Client: I have an antibody Fv designed against the HicB-like antitoxin domain-containing protein from Eubacteriales.

The target sequence is: MSLRFEEFLSPLPTGGLEGEIKVGIRVQVHEDTEDGGFYAVTPDVPGCASRGSTKEEAVENFKEAIRFFLIENAH

The starting design is: VH: EVQLLQSGAELVRPGALVKLSCKASGFTYSDYVIHWVKQRPEQGLEWFGWINMDNGNSIYDPKFQGKASITADTSSNTAYLQLSSLTSEDTAVYYCAGLDVPNLRIGYWGQGTSVTVSS VL: DVLMTQTPLSLPVSLGDQASISCRSSQSLLYKNTIEMLEWYLQKPGQSPKLLIYKVSHRASGVPDRFSGSGSGTDFTLKISRVEAEDLGVYYCFQLSKLPSTFGGGTKLEIK

A model of the two together, with the target as the first chain:
Amino acid sequence: MSLRFEEFLSPLPTGGLEGEIKVGIRVQVHEDTEDGGFYAVTPDVPGCASRGSTKEEAVENFKEAIRFFLIENAH
Amino acid sequence: EVQLLQSGAELVRPGALVKLSCKASGFTYSDYVIHWVKQRPEQGLEWFGWINMDNGNSIYDPKFQGKASITADTSSNTAYLQLSSLTSEDTAVYYCAGLDVPNLRIGYWGQGTSVTVSS
Amino acid sequence: DVLMTQTPLSLPVSLGDQASISCRSSQSLLYKNTIEMLEWYLQKPGQSPKLLIYKVSHRASGVPDRFSGSGSGTDFTLKISRVEAEDLGVYYCFQLSKLPSTFGGGTKLEIK
Repeated sequence: MSLRFEEFLSPLPTGGLEGEIKVGIRVQVHEDTEDGGFYAVTPDVPGCASRGSTKEEAVENFKEAIRFFLIENAH
Repeated sequence: EVQLLQSGAELVRPGALVKLSCKASGFTYSDYVIHWVKQRPEQGLEWFGWINMDNGNSIYDPKFQGKASITADTSSNTAYLQLSSLTSEDTAVYYCAGLDVPNLRIGYWGQGTSVTVSS
Repeated sequence: DVLMTQTPLSLPVSLGDQASISCRSSQSLLYKNTIEMLEWYLQKPGQSPKLLIYKVSHRASGVPDRFSGSGSGTDFTLKISRVEAEDLGVYYCFQLSKLPSTFGGGTKLEIK
């Protein structure tokens, strides 16, 4: 899996670094005309899809799904 | 209408390298994924991996990561499967298949490319 | 890897019979609010696989309504209510819910 990382790092008094490393995952939300409601997908991880009754719920469920998917496939 | 056109049959020697192509047409935008699938003679189907045709990112079945290289030329809508260090176990038909991301289905298959590794 | 076990390996039928093919995954394909990415394919001799069912139970365009898919979690079933000659061939289940994606071993539907 090829992920893009962004670094937000600042110097420490000891000469080291601290901050955040971020990864972005592009999400698409579509209306599910077959089953009703909405679903969230990403072409970056094509097996990871989630549903919700609203667009916002589909995105929240997607966050949980993608976290689980990445943990399960981190080998 | 979506179509996947694969390159022609290959007859190669053991230890050689071959590069197969899969040209996509009819997708309305770049939000699709190409999967590669192997089928040995009189055997079942085996998934190798996929590639995001928009950004070229790929995922492999770990068992094939040293054998197979999946790449794309996004300007020509063409995906490639390169197979290295060929043996008789690589003799198979290789299919490309398109995943329609908005509809969550692999609905489009190429005609297959036959690769024969002669000993 | 998720192992997809199909039964039976061979299914001899008479035309007009109902046929039922089982696909069992070694791990659940269901996780909370995710969509189960389970598909069924028919492959006839010398042809590419053709999609019949996606997302467990949705028929692909042009697939007759005598085909139906069902199941959840680890147990999935494809049913053909009245087998016709054009239905003969090898049926595969396929999961894209977990990496690596995996096919079942196939079920040959044939005339007895």

How does it sit?

Consultant: Every structure and outcome here is a model's prediction, and none is an experimental measurement. HC and LC mark the binder's heavy and light chains, numbered sequentially along each chain rather than by an antibody scheme.

The heavy chain surrounds the target's loop from Pro43 to Pro46. HC Val33, Trp50, Leu99 and Val101 supply nonpolar contacts, while HC Asn52 and Asn55 hydrogen-bond to target Asp44. Nearby, HC Asp31 and Asp54 form salt bridges with target Arg26. LC Asn33 and Ile35 pair backbone to backbone with target Arg51 and Ala49, and LC Tyr54, Lys55 and His58 meet the acidic patch at target Glu34 and Asp35.

Client: What does the first candidate, LC Y31L in CDR-L1, do?

Consultant: It is predicted to be neutral, so the parent sequence, meaning the best design so far, stays. Leucine still rests against target Phe68 but cannot make tyrosine's hydrogen bond to target Glu64. LC Lys32 also loses its salt bridge to that glutamate, which suggests these polar links add little.

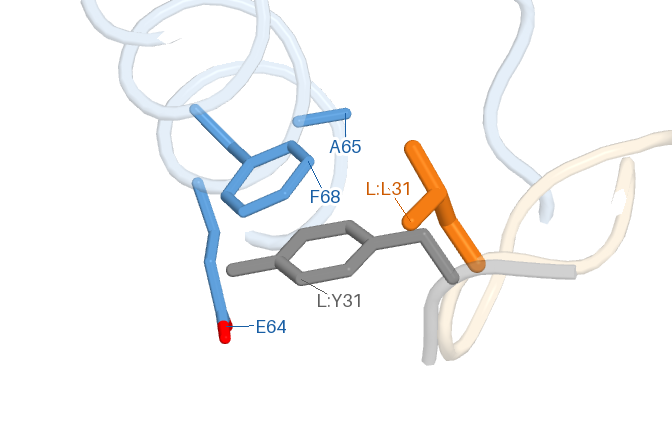
LC Y31L near target Glu64, Ala65 and Phe68, with the old side chain gray, the new one orange and the target's residues blue. Throughout, dashed lines are the polar contacts of just the one model drawn; the text follows the consensus of the predictions, so the two can differ.

Client: And HC P102S, in CDR-H3?

Consultant: Predicted affinity is about the same, and proline stays. Serine gives up the ring's contact with target His30 but keeps the backbone hydrogen bond to target Tyr39, so the ring itself seems dispensable.

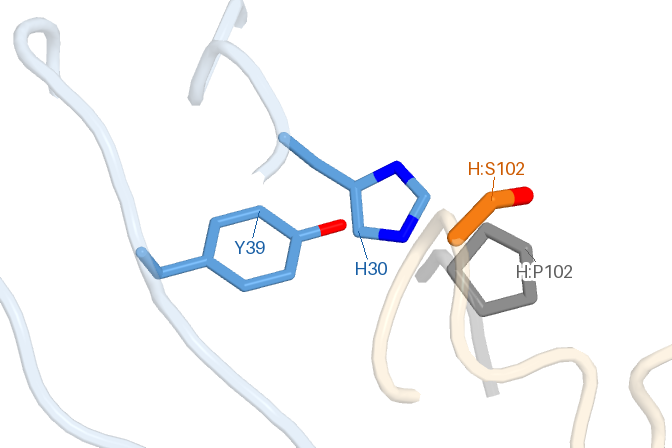
HC P102S beside target His30 and Tyr39.

Client: How about HC N52S + HC L99F?

Consultant: The pair is predicted to be neutral and is not kept. In CDR-H2, the shorter serine loses the hydrogen bond to target Asp44, as does HC Asn55. In CDR-H3, phenylalanine covers target Pro46 as leucine does. A new backbone hydrogen bond between LC Leu99 and target Asn73 may offset the losses.

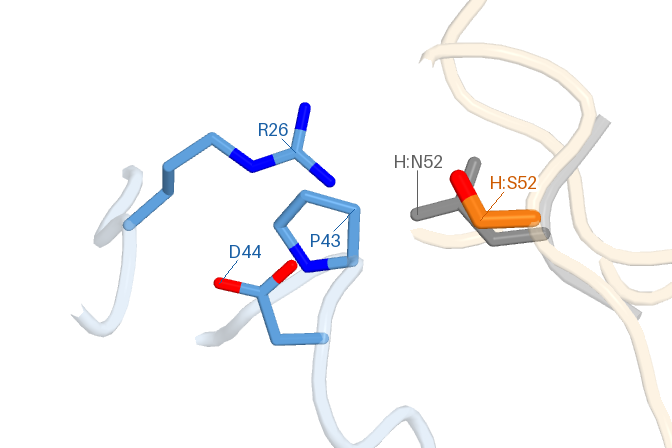
HC N52S with target Arg26, Pro43 and Asp44.

Client: What happens with LC T34V, in CDR-L1?

Consultant: Predicted affinity increases, and this becomes the parent sequence. Threonine only grazes target Ala49, Ser50 and Ala65, whereas valine settles against target Cys48. The swap replaces a hydroxyl with a methyl at nearly constant size, which probably suits this largely nonpolar spot. Elsewhere, HC Asn57 gains a hydrogen bond to target Asp44, and HC Val33 leaves target Pro46.

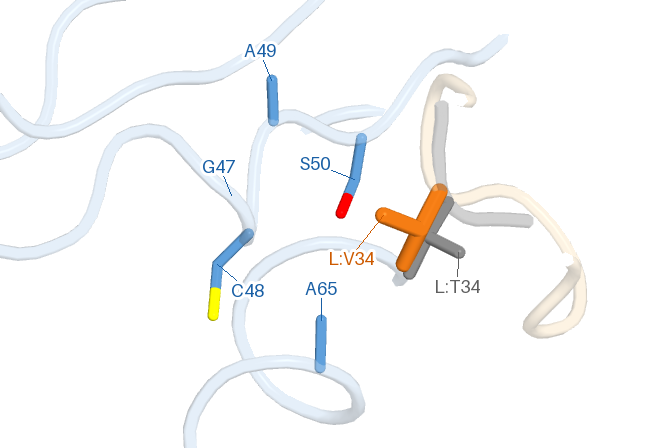
LC T34V among target Gly47, Cys48, Ala49, Ser50 and Ala65.

Client: What about HC I59Q + HC L104F?

Consultant: That candidate is far less likely to bind, by the model, and is dropped. In the parent sequence, HC Ile59 in CDR-H2 touches target Met1, and HC Leu104 in CDR-H3 fits against target Tyr39, Val41 and Ala49. The variant has no reliable placement, so crowding by phenylalanine or lost nonpolar contact with glutamine are only guesses.

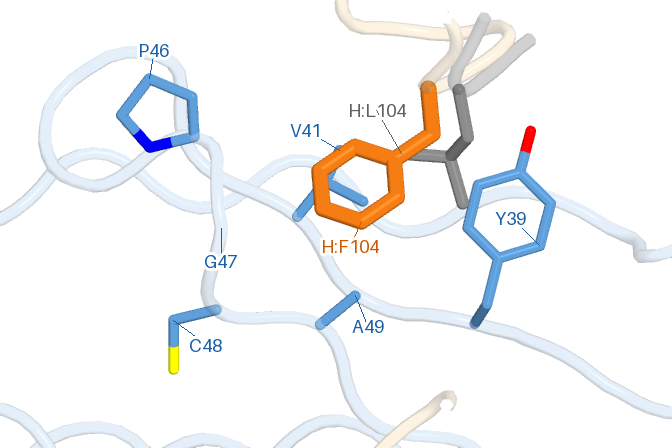
HC L104F with target residues including Tyr39, Val41 and Ala49.

Client: Returning to CDR-H3, what does HC P102F do?

Consultant: Predicted affinity decreases sharply, so proline remains. The model cannot dock this variant with confidence. Since little serine is tolerated here, a plausible reading is that a phenyl ring is too large for the space by target His30 and Tyr39.

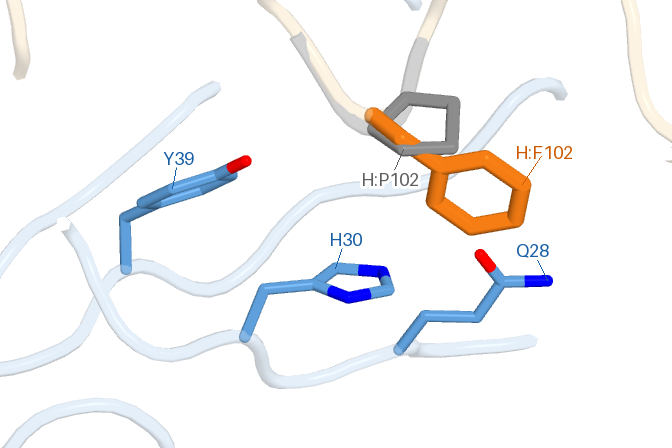
HC P102F near target Gln28, His30 and Tyr39.

Client: And HC V33K + LC N33Q, one in each CDR1?

Consultant: Together they are expected to hurt badly, and neither is kept. HC Val33 lies against target Pro43, while LC Asn33 hydrogen-bonds to target Asn61 and the backbone of target Arg51. No trustworthy pose emerges after the swaps. Lysine may bring charge into a nonpolar contact, or glutamine's extra carbon may spoil the bonding geometry.

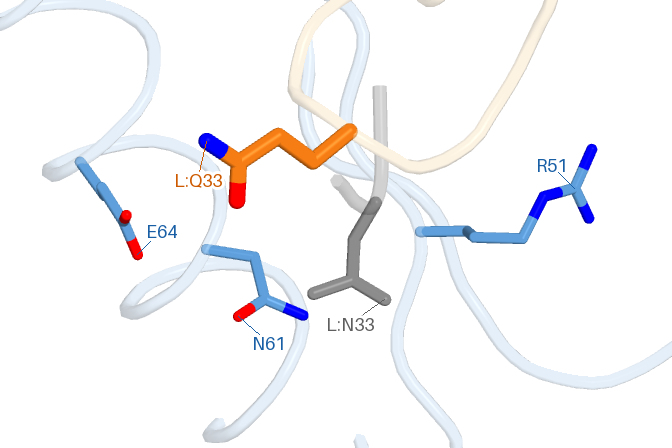
LC N33Q laid onto the parent sequence's pose, near target Arg51, Asn61 and Glu64.

Client: How does LC Y54H + LC L96Q fare?

Consultant: It is predicted to be deleterious, and the parent sequence stands. The framework tyrosine touches and hydrogen-bonds to target Glu34, but the shorter histidine makes no lasting contact. In CDR-L3, glutamine gives up leucine's contact with target Pro46 and only brushes target Gly47. HC Asn52 and Asn55 also lose their bonds to target Asp44, so several losses could contribute.

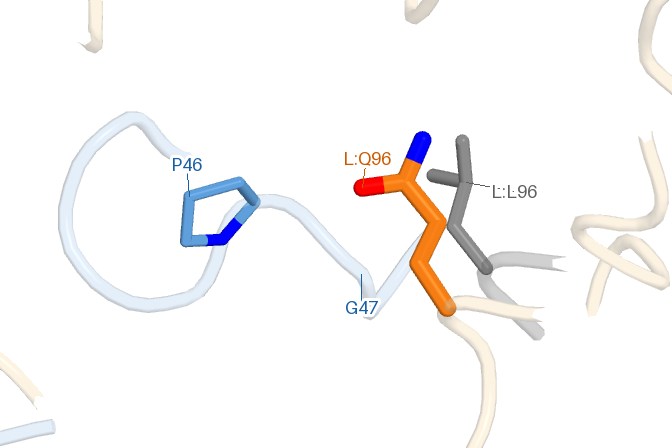
LC L96Q beside target Pro46 and Gly47.

Client: What of HC N57R + LC Y31F?

Consultant: Predicted affinity decreases greatly, and the pair is set aside. HC Asn57 in CDR-H2 hydrogen-bonds to target Asp44 and the backbone of target Ser2, while LC Tyr31 leans on target Phe68. Leucine's earlier tolerance at LC 31 makes the long arginine the likelier culprit, but the variant lacks a dependable structure and neither swap is isolated.

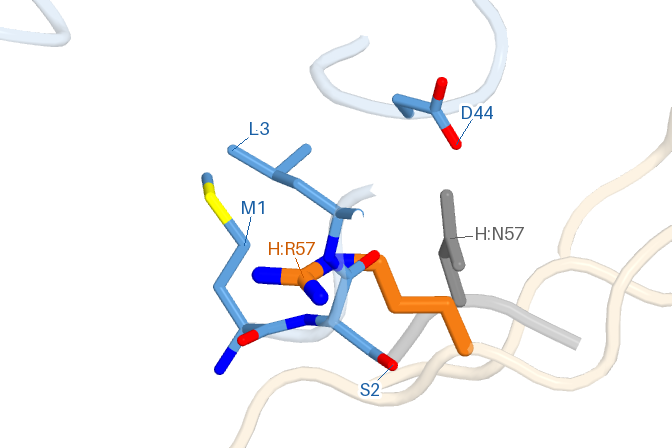
HC N57R laid onto the parent sequence's pose, near target Met1, Ser2, Leu3 and Asp44.

Client: And HC V101A + LC K98R, one in each CDR3?

Consultant: This candidate is less likely to bind, by the model, and is not carried forward. Alanine appears too short to keep valine's contacts with target Val41 and Pro43. Arginine, replacing a lysine with no stable contact, merely skims target Phe68 and Glu72. LC Val34 also comes away from target Cys48.

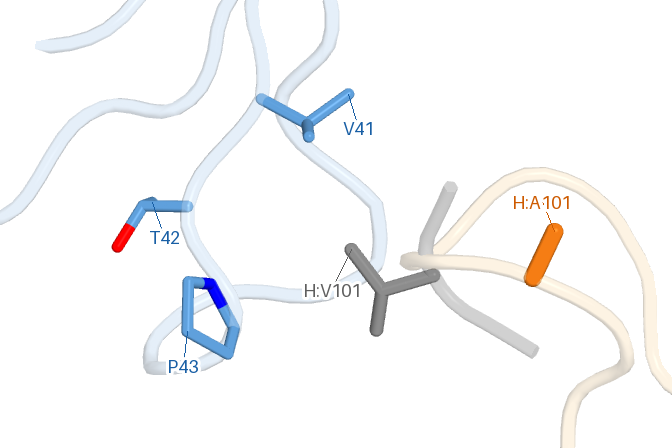
HC V101A with target Val41, Thr42 and Pro43.

Client: What does HC D54Y + LC L99R do?

Consultant: It is predicted to be strongly deleterious and is discarded. In the parent sequence, HC Asp54 in CDR-H2 just reaches target Arg26, and LC Leu99 in CDR-L3 rests on target Phe69. Added bulk at the first site or charge at the second could be responsible, but the model gives no firm pose to check.

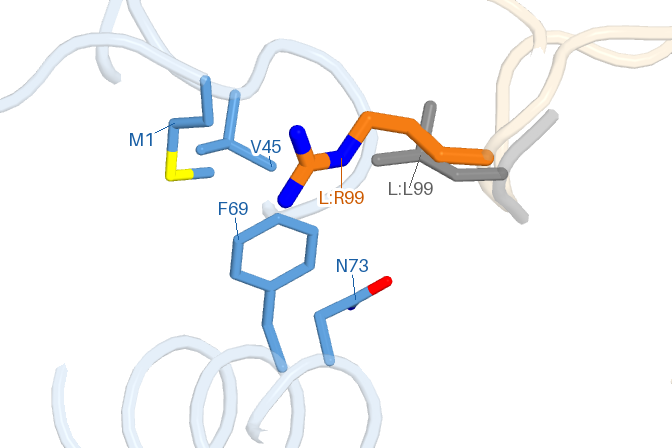
LC L99R laid onto the parent sequence's pose, near target Met1, Val45, Phe69 and Asn73.

Client: How about HC L99Q + LC Y31R?

Consultant: The pair is expected to help, and both swaps enter the parent sequence. LC Arg31 trades tyrosine's contact with target Phe68 for a salt bridge to Glu72 on the same helix. HC Gln99 touches target Pro46 less than leucine does, but HC Val33 now contacts that proline and HC Trp50 bonds to the backbone of target Asp44. Some HC Leu104 contacts and the LC Lys32 salt bridge are lost. The new charge pair is a plausible reason for the gain, though neither swap appears alone.

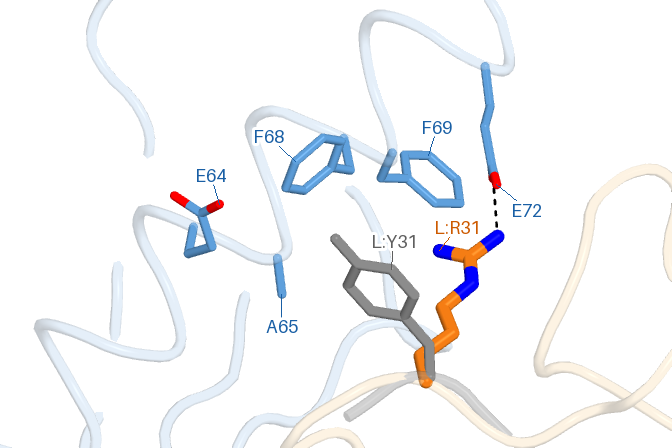
LC Y31R with target Glu64, Ala65, Phe68, Phe69 and Glu72.

Client: And HC D31R + LC I35L?

Consultant: Predicted affinity decreases, so neither is kept. In CDR-H1, aspartate's salt bridge to target Arg26 and hydrogen bond to target Gln28 give way to two positive charges side by side, which probably repel. In CDR-L1, leucine keeps the backbone bond to target Ala49 but loses isoleucine's contact with target Tyr39. Either change could matter.

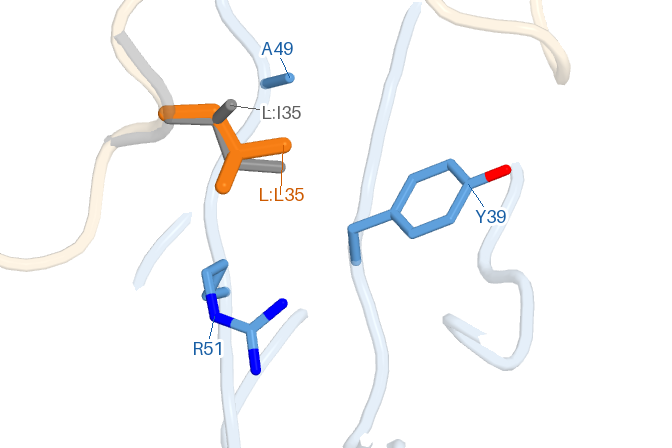
LC I35L beside target Tyr39, Ala49 and Arg51.

Client: What comes of HC S58L + HC V101M?

Consultant: The candidate is about as likely to bind, by the model, and the parent sequence is unchanged. HC Leu58 in CDR-H2 gains contact and a backbone bond with target Ser2. HC Met101 keeps target Val41 and Pro43 and also reaches target Pro46. The contacts do not explain why these additions bring no predicted gain.

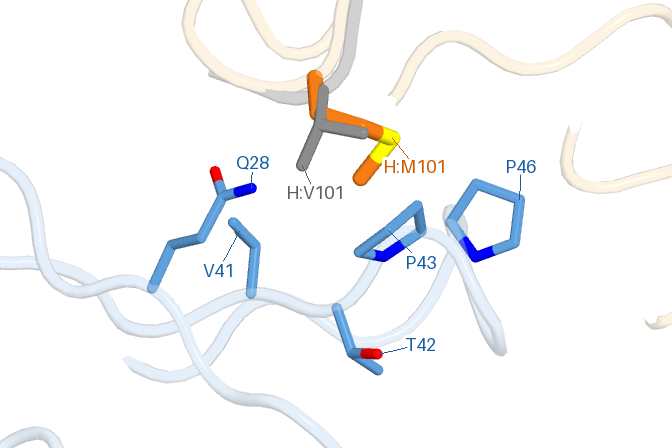
HC V101M with target residues including Val41, Pro43 and Pro46.

Client: And HC S58T by itself?

Consultant: It is predicted to be neutral, and serine stays. Both residues sit at the fringe of target Met1 and Ser2, so the extra methyl apparently finds little to engage.

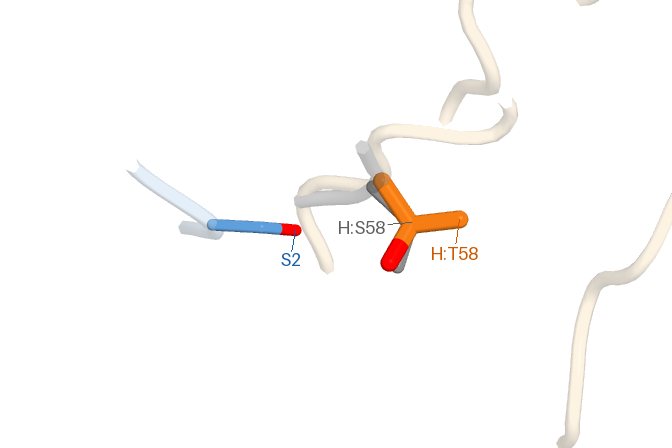
HC S58T near target Ser2.

Client: What about LC S97N, in CDR-L3?

Consultant: Predicted affinity holds roughly steady, so the swap is not adopted here. Asparagine hydrogen-bonds to the backbone of target Gly47, which serine hardly reaches. Such a bond may do little more than replace one with water.

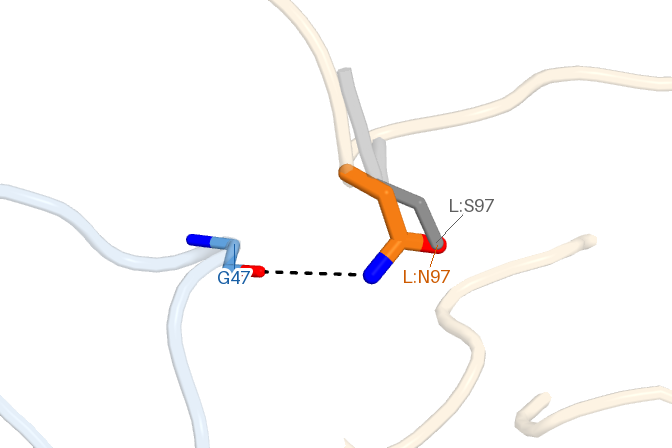
LC S97N beside target Gly47.

Client: How does HC D31Q + HC N52F fare?

Consultant: It is expected to hurt severely and is dropped. Uncharged glutamine loses aspartate's links to target Arg26 and Gln28. Phenylalanine still touches target Pro43 but cannot hydrogen-bond to target Asp44, and HC Trp50 and Asn55 lose their bonds there too. Disrupting both polar sites probably outweighs a new salt bridge from LC Lys98 to target Glu72.

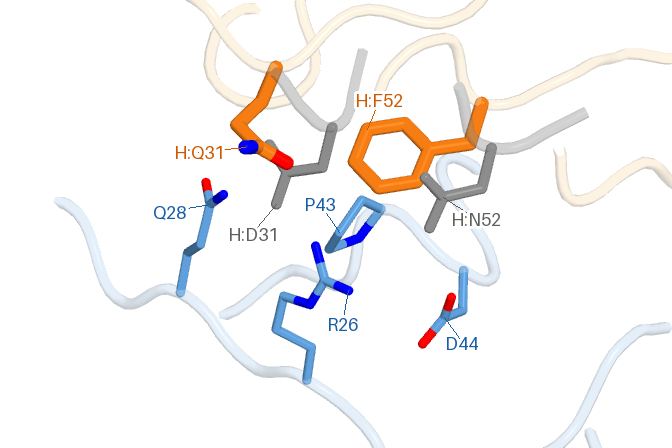
HC D31Q + HC N52F with target Arg26, Gln28, Pro43 and Asp44.

Client: And HC I59Y + LC S97N?

Consultant: The pair is predicted to be beneficial, and both join the parent sequence. Tyrosine lies against target Met1 as isoleucine does, perhaps offering methionine a broader, aromatic face. LC Asn97 here only brushes target Gly47 and Phe69, and HC Trp50 loses its bond to the backbone of target Asp44. Because LC S97N alone is neutral, the tyrosine seems to bring the gain, by itself or in combination, though the contacts do not show how.

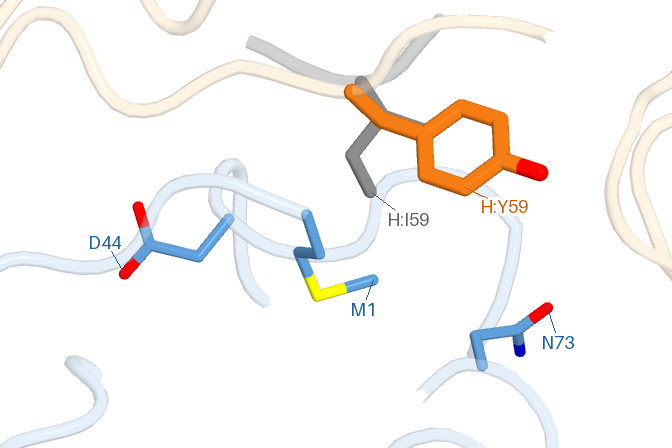
HC I59Y with target Met1, Asp44 and Asn73.

Client: Which design comes out best overall?

Consultant: That last candidate, which carries HC I59Y + HC L99Q + LC Y31R + LC T34V + LC S97N. By the model it is far more likely to bind than the starting design, with moderate confidence in the interface.

Its sequence is: VH: EVQLLQSGAELVRPGALVKLSCKASGFTYSDYVIHWVKQRPEQGLEWFGWINMDNGNSYYDPKFQGKASITADTSSNTAYLQLSSLTSEDTAVYYCAGQDVPNLRIGYWGQGTSVTVSS VL: DVLMTQTPLSLPVSLGDQASISCRSSQSLLRKNVIEMLEWYLQKPGQSPKLLIYKVSHRASGVPDRFSGSGSGTDFTLKISRVEAEDLGVYYCFQLNKLPSTFGGGTKLEIK

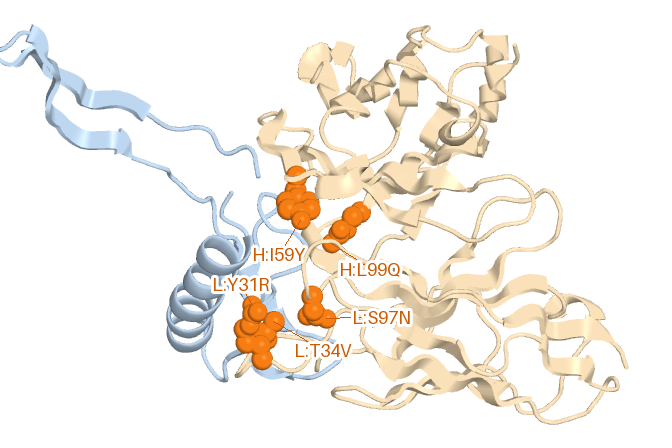
The whole final complex, with the target pale blue, the binder pale orange and the side chains that differ from the start as orange spheres.

Client: So what does this target want from a binder?

Consultant: The predictions favor nonpolar cover over the target's stretch from Tyr39 to Ala49, provided by HC Val33, Trp50, Val101 and Leu104 with LC Ile35 and Leu96. They prefer valine to threonine at LC 34, although its contact with target Cys48 does not persist in the final model. The best design also sets HC Tyr59 against target Met1.

Around that core, they favor matched polar partners: HC Asp31 and Asp54 for target Arg26, HC Asn52, Asn55 and Asn57 for target Asp44, and LC Asn33 for target Arg51 and Asn61. LC Tyr54, Lys55 and His58 serve the acidic patch around target Glu34. LC Arg31, facing target Glu72, is favored in company with HC Gln99, which ends up bonded to the backbone of target Pro46.

They disfavor a bulky ring at HC 102. Less certainly, since the evidence comes from paired swaps, they argue against removing the negative charge at HC 31, shrinking HC 101, enlarging HC 57 or 104, and putting charged or polar groups at HC 33, LC 96 or LC 99.